Student: What is the target, and where does the binder sit?

Tutor: It is a thioesterase from Bacillaceae. The site consists mostly of loops, with neighbouring strand and helix residues.

Student: Here is the target: MTAQWHKTNYRVPYKDTDRMGIVHHGNYINWFEIARTEFMRHYGIAYKEIESKGFSLPVANVDCRYKSSATFDDCIVLFTKIADYSPLKLKFVYEARKLSEEAESDHLDKIVSRPSGELIASGSTEHTWVNENFKPIRLNRSAPEIYEIIREYGEQA

And the 67-residue starting binder: SDEEEEEFDEAFDEIIDMLEDFFDDGGDENGESFESVLRKFLNIADKFDPELQKELYEVLEIFVENQ

Here is the predicted structure of the unmutated complex.
Amino acid sequence: MTAQWHKTNYRVPYKDTDRMGIVHHGNYINWFEIARTEFMRHYGIAYKEIESKGFSLPVANVDCRYKSSATFDDCIVLFTKIADYSPLKLKFVYEARKLSEEAESDHLDKIVSRPSGELIASGSTEHTWVNENFKPIRLNRSAPEIYEIIREYGEQA
Amino acid sequence: SDEEEEEFDEAFDEIIDMLEDFFDDGGDENGESFESVLRKFLNIADKFDPELQKELYEVLEIFVENQ
Repeated sequence: MTAQWHKTNYRVPYKDTDRMGIVHHGNYINWFEIARTEFMRHYGIAYKEIESKGFSLPVANVDCRYKSSATFDDCIVLFTKIADYSPLKLKFVYEARKLSEEAESDHLDKIVSRPSGELIASGSTEHTWVNENFKPIRLNRSAPEIYEIIREYGEQA
Repeated sequence: SDEEEEEFDEAFDEIIDMLEDFFDDGGDENGESFESVLRKFLNIADKFDPELQKELYEVLEIFVENQ
């Protein structure tokens, strides 16, 4: 089975843009956060539930490669998948793509085999599983039910 | 096995404590070198299967990269 990408729709608001309506590059990192938050919610491992168990998943590294600009009111789809994992670490990869208006907004499939649309940015985030004292943990021991979900949806990476 | 997993959990915690003492508590107060810490790390890690050793190397990487 090929890798499966989760889709998050996002309409570019004024707050993400400069005075000329062009997205500031730092906002792509915020878009990645939105995307991974929705990814985790979709698979039943929402951040709220992880944190209620005493764990969190801080970002250790971020990279982003910018391909073209985005502007106010563009229709963006954020594609997200797990790229790698271990009991201690989790890595996501992202593609932000611009779509023609209404082309993809009503599409019911949240999971696709490949991204579509004009690529505007790509990147990744790397995370470490920690407890409330920010000490590394082994997720397969501390929360095995969460780890099994990650294993299931990360095996295609 | 269950016994190996418990032994690994203890080693994992020991390594966390050792690395915190060195990186977070100012290793220079105790005069301990990174080479000495690494040697202790390897002695602990060598007891375990390669897959478990990989987890311990990831812990080391986390502490080193936070510097």

Tutor: The binder's first and third helices face target residues Ser86 to Lys89, Thr128, and Asn133 to Arg141. All structures and binding effects here come from computation, not measurement.

Student: How would binding shift with E7A/I16V/E32I/K47E?

Tutor: It would probably not shift much, so the starting design stays. Binder Val16 touches target Lys135, whereas Ile16 touched Pro136, and binder Asp17 gains a salt bridge to that lysine. The other swaps lie away from the interface.

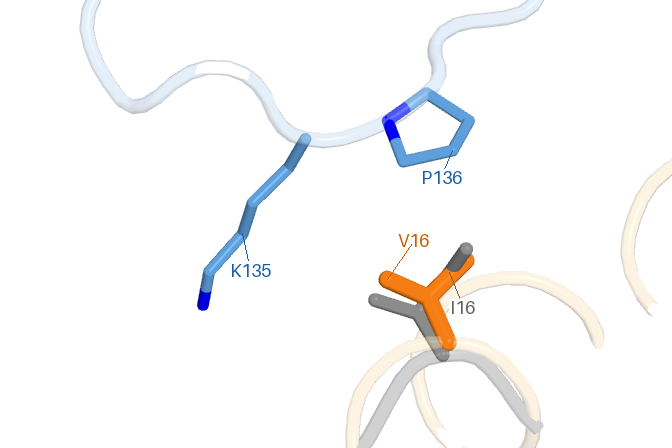
I16V beside target Lys135 and Pro136, with old side chains gray, new ones orange and target residues blue. Only one of the repeated predictions is pictured each time, with dashes for its possible hydrogen bonds; the text follows the consensus of the predictions, so the two can differ.

Student: Give me a call on E20H/E55D: keep, cut, or indifferent?

Tutor: Indifferent; predicted binding is about flat, so neither carries forward. Binder His20 loses the salt bridge to target Lys135, but binder Asp17 forms one, perhaps compensating. The binder's shorter Asp55 still pairs with target Arg138, though it leaves Pro87 and Leu88.

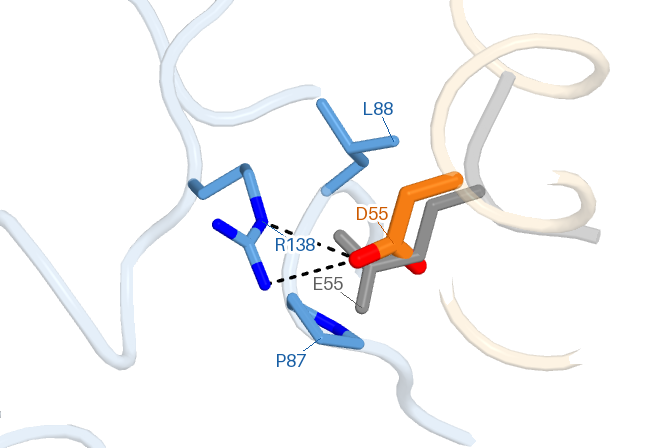
E55D with target Pro87, Leu88 and Arg138.

Student: Would D9N/F12R/E55R/V59I be a gain or a loss?

Tutor: A large predicted loss, with no reliable pose. Binder Phe12 lay against target Leu88, Pro136, Ile137 and Arg138, while binder Asp9 and Glu55 both paired with Arg138. Removing those acids and adding arginines plausibly repels this positive patch.

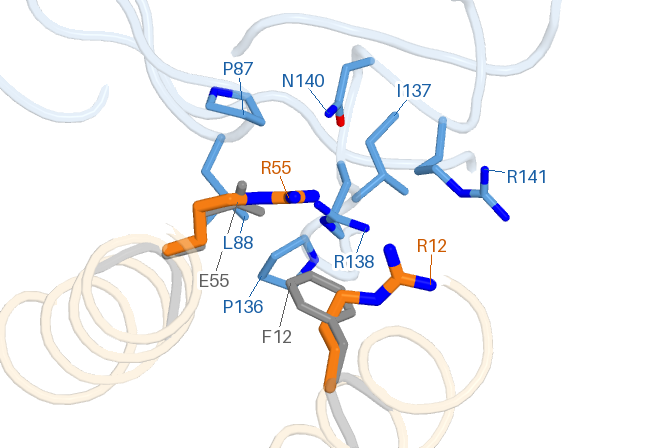
F12R and E55R overlaid on the earlier pose, near target Leu88, Pro136 and Arg138.

Student: What would D24V/F63Y do to binding?

Tutor: It would probably strengthen, making this the best design so far. Binder Tyr63 rests on target Pro136 as phenylalanine did, and binder Val24 makes no lasting contact. Binder Glu20 even loses its salt bridge to target Lys135, so the contacts don't explain the gain.

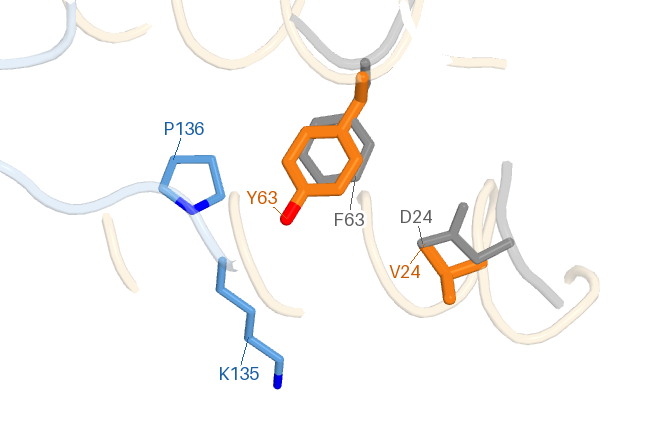
F63Y and D24V with target Lys135 and Pro136.

Student: Keep or cut E55D/V59L/V64I/E65D?

Tutor: Keep; predicted binding improves, and later steps build on it. Binder Leu59 reaches target Pro136 as well as Leu88, and binder Ile62 now meets Leu88 too. Binder Asp55 preserves the glutamate's contacts, while positions 64 and 65 stay off the target. Fuller hydrophobic packing may be the reason, though no swap is isolated.

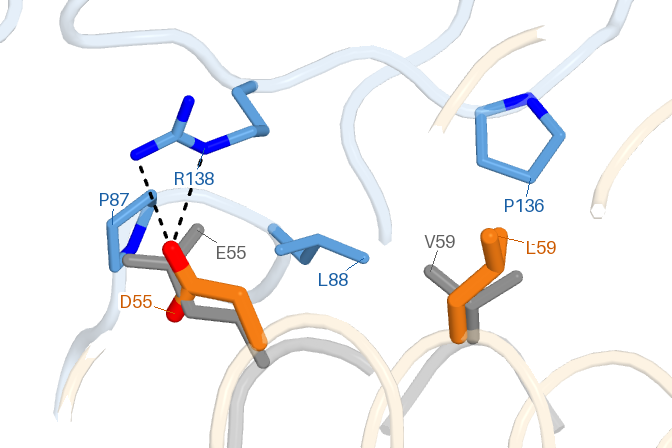
E55D and V59L with target Pro87, Leu88, Pro136 and Arg138.

Student: Is E5N/F12R/L59E/E61D a gain or a loss?

Tutor: A heavy loss in the predictions, leaving no trustworthy pose. Binder Phe12 and Leu59 both covered target Leu88 and Pro136, a greasy surface where charges are probably costly. The binder's acids facing target Arg141 and Lys89 also change.

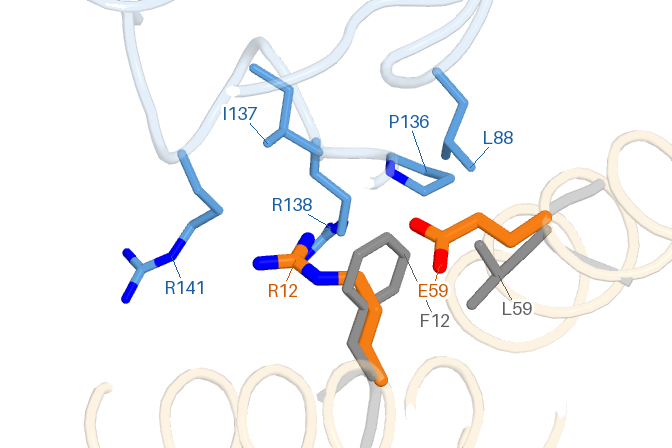
F12R and L59E overlaid on the earlier pose, near target Leu88, Pro136 and Arg138.

Student: How would binding respond to I16V/K40R/D55T/N66A?

Tutor: It would likely stay about level, so the best design so far stands. Binder Thr55 touches target Leu88 and Arg138 without the salt bridge, suggesting that particular bridge is dispensable. Binder Val16 keeps target Lys135 but leaves Pro136. The other swaps make no stable contact.

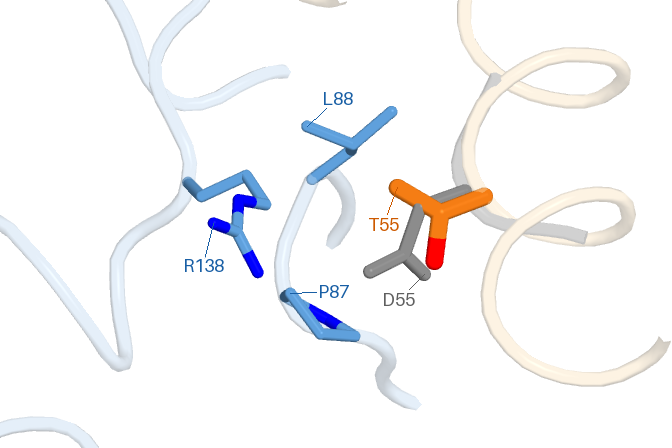
D55T with target Pro87, Leu88 and Arg138.

Student: Your call on D2E/I15S?

Tutor: Indifferent; computed binding hardly moves, and we leave both behind. Binder Glu2 takes over the salt bridge to target Arg141 from binder Glu5, which looks like an even trade. Binder position 15 stays clear of the target.

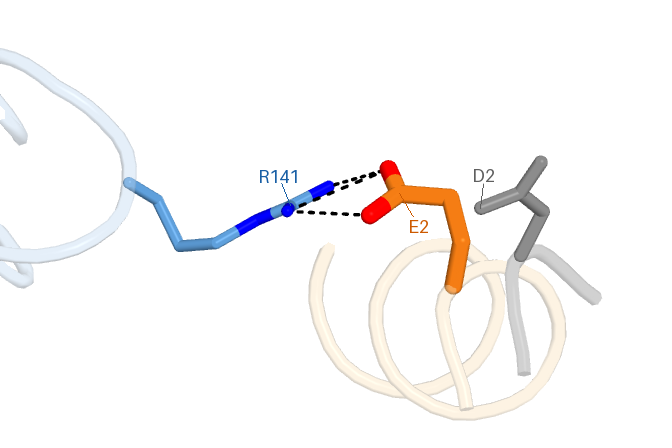
D2E with target Arg141.

Student: Would I16W/L52Q be a gain or a loss?

Tutor: A predicted loss. Binder Trp16 touches target Lys135 and Pro136 as isoleucine did, but binder Tyr63 loses Pro136, perhaps crowded out by the bulky ring. Binder Gln52 gives up a glancing contact with target Arg138. New salt bridges from binder Asp13 and Asp17 to target Lys135 apparently don't compensate.

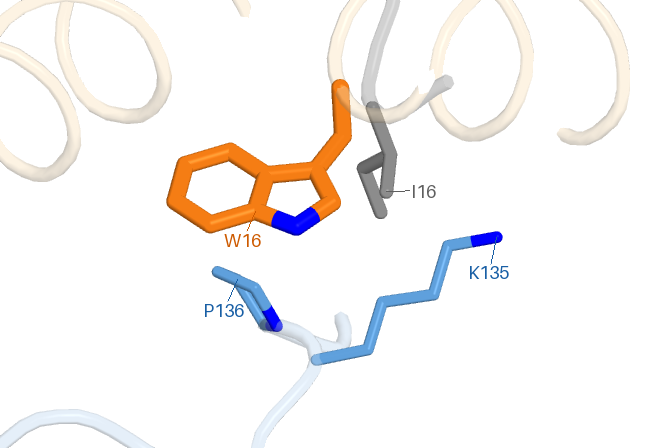
I16W with target Lys135 and Pro136.

Student: How would binding shift with E5D/F8I/F12L/Y63F?

Tutor: It would likely weaken sharply, and no dependable pose emerges. Binder Phe8 and Phe12 both lay against target Arg138, with Phe12 also covering the adjoining hydrophobic patch. Smaller aliphatic side chains may not replace those flat rings, although the other swaps could contribute.

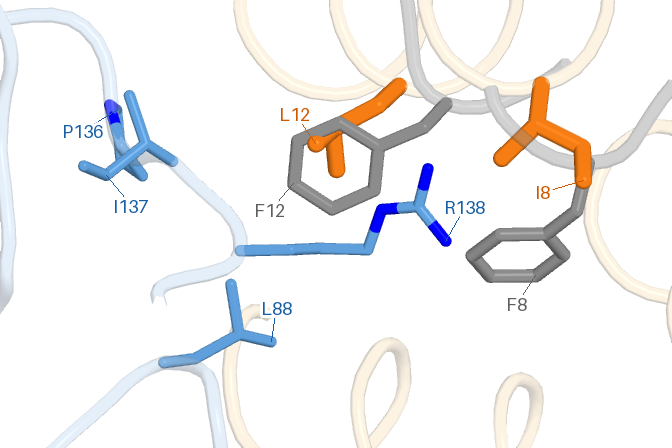
F12L and F8I with target Leu88, Pro136, Ile137 and Arg138.

Student: Keep or cut D9Q/Y63Q?

Tutor: Cut; predicted binding worsens greatly. Binder Gln9 makes hydrogen bonds to target Arg138 and Arg141 in place of salt bridges, and binder Gln63 loses target Pro136. The pose shifts, and binder Asp55 and Glu58 let go of target Arg138 and Ser86, respectively. Losing the charge, the ring, or both could be responsible.

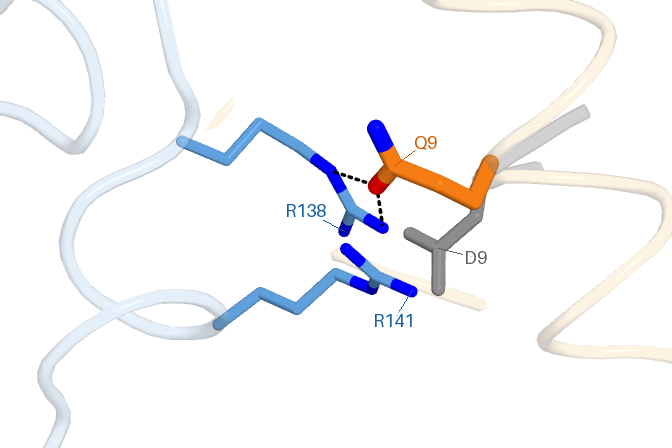
D9Q with target Arg138 and Arg141.

Student: Gain or loss for E5Q/E20I/I62R/Y63F?

Tutor: A large computed loss, without a credible pose. Binder Ile62 nestled among target Leu88, Lys89, Thr128 and Pro136, where arginine would bring bulk and positive charge beside a lysine. That seems likelier to matter than Y63F, which restores the starting residue.

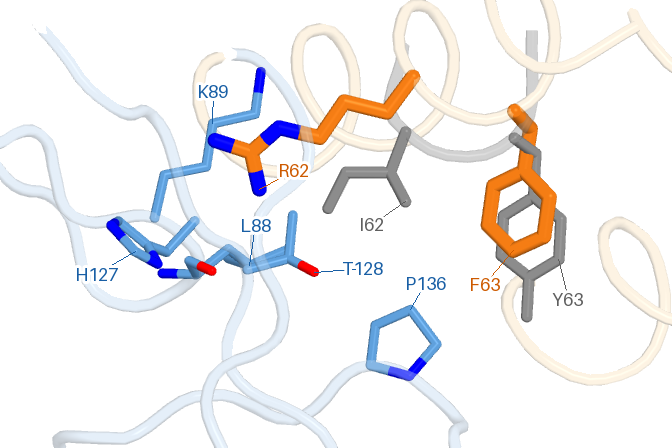
I62R and Y63F overlaid on the earlier pose, near target Leu88, Lys89, Thr128 and Pro136.

Student: What would I16H/D55Y/I62E/N66W do to binding?

Tutor: It would probably weaken drastically, again with no reliable pose. Negative charge at binder position 62 comes with no rescue, despite target Lys89 nearby, which suggests a need for nonpolar packing. Binder positions 16 and 55 also change at the interface, so the cause is uncertain.

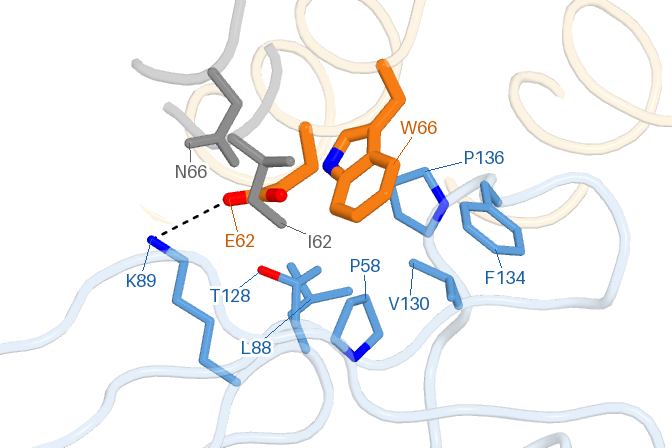
I62E and N66W near target Leu88, Lys89, Thr128, Phe134 and Pro136.

Student: And your call on E5Q/E61W?

Tutor: Cut; binding is expected to worsen. Binder Gln5 only brushes target Arg138 and Arg141, losing the salt bridge to the latter. Binder Trp61 loses the bridge to target Lys89 and finds nothing in exchange. Negative charge seems useful at one or both positions.

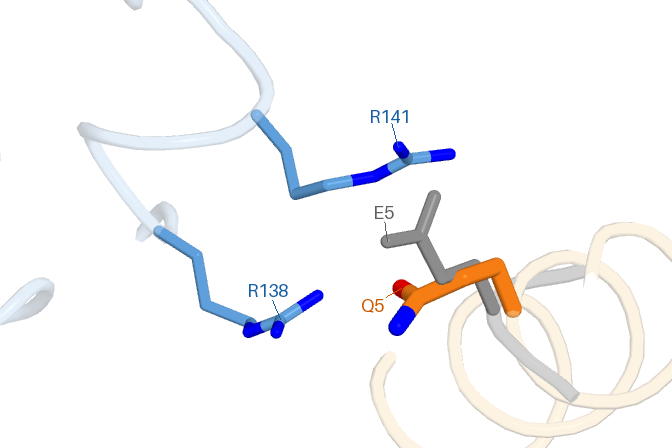
E5Q with target Arg138 and Arg141.

Student: Would E5Q/F12I/L59M/E61I be a gain or a loss?

Tutor: A severe predicted loss, with the pose left uncertain. The same binder acids go as in the previous step, but now the side chains covering target Leu88 and Pro136 change too. The deeper drop suggests that shape matters there, beyond being hydrophobic.

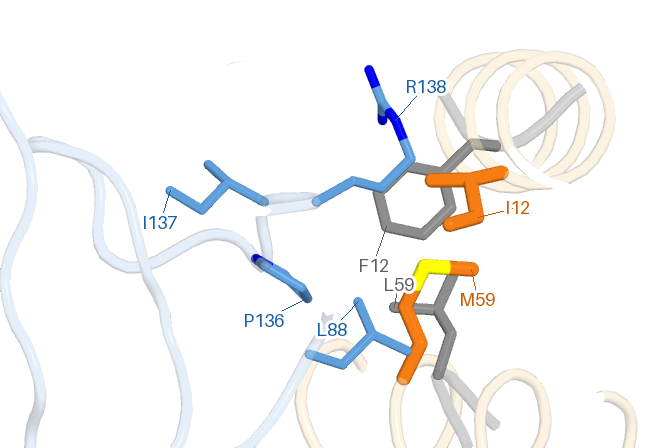
F12I and L59M with target Leu88, Pro136, Ile137 and Arg138.

Student: How would binding shift with I16V/E20H/F41L/D49P?

Tutor: It would probably strengthen, giving a new best design so far. Binder Val16 and His20 touch target Lys135, and binder Asp17 pairs with it, while binder Glu5 loses its bridge to target Arg141. I16V and E20H each appeared in level steps, so their combination, or the noncontacting binder Leu41 and Pro49, may matter. Proline could stiffen its loop, but the contacts don't settle this.

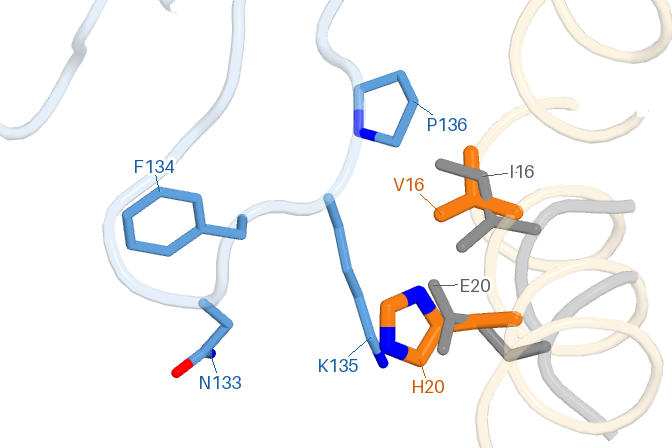
E20H and I16V with target Asn133, Phe134, Lys135 and Pro136.

Student: Which design is best overall?

Tutor: That last one, predicted to bind far better than the start, with a confidently modelled interface. It carries I16V/E20H/D24V/F41L/D49P/E55D/V59L/F63Y/V64I/E65D.

Its sequence is: SDEEEEEFDEAFDEIVDMLHDFFVDGGDENGESFESVLRKLLNIADKFPPELQKDLYELLEIYIDNQ

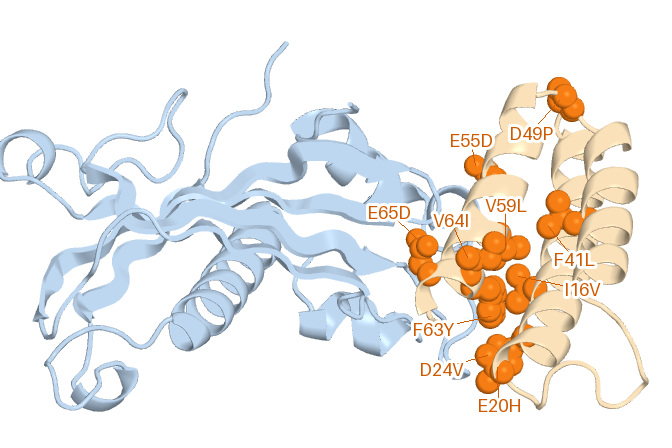
The final complex, with the target pale blue, the binder pale orange and side chains that differ from the start as orange spheres.

Student: So what does this target want from a binder?

Tutor: The predictions favor a fitted hydrophobic centre over target Leu88 and Pro136, built from binder Phe12, Leu59, Ile62 and an aromatic ring at 63, with binder Phe8 against target Arg138. Around it, they favor binder acids: Glu5 and Asp9 facing target Arg138 and Arg141, Glu61 facing Lys89, and Asp17 facing Lys135. Binder Glu58 adds a hydrogen bond to target Ser86. Binder positions 16, 20 and 55 are more forgiving, accepting valine, histidine and threonine respectively.

They argue against charges in the centre, replacing binder Phe12, stripping the acids at binder positions 5, 9 and 61, and probably great bulk at 16. Since the swaps came in groups, each single-position preference remains an inference.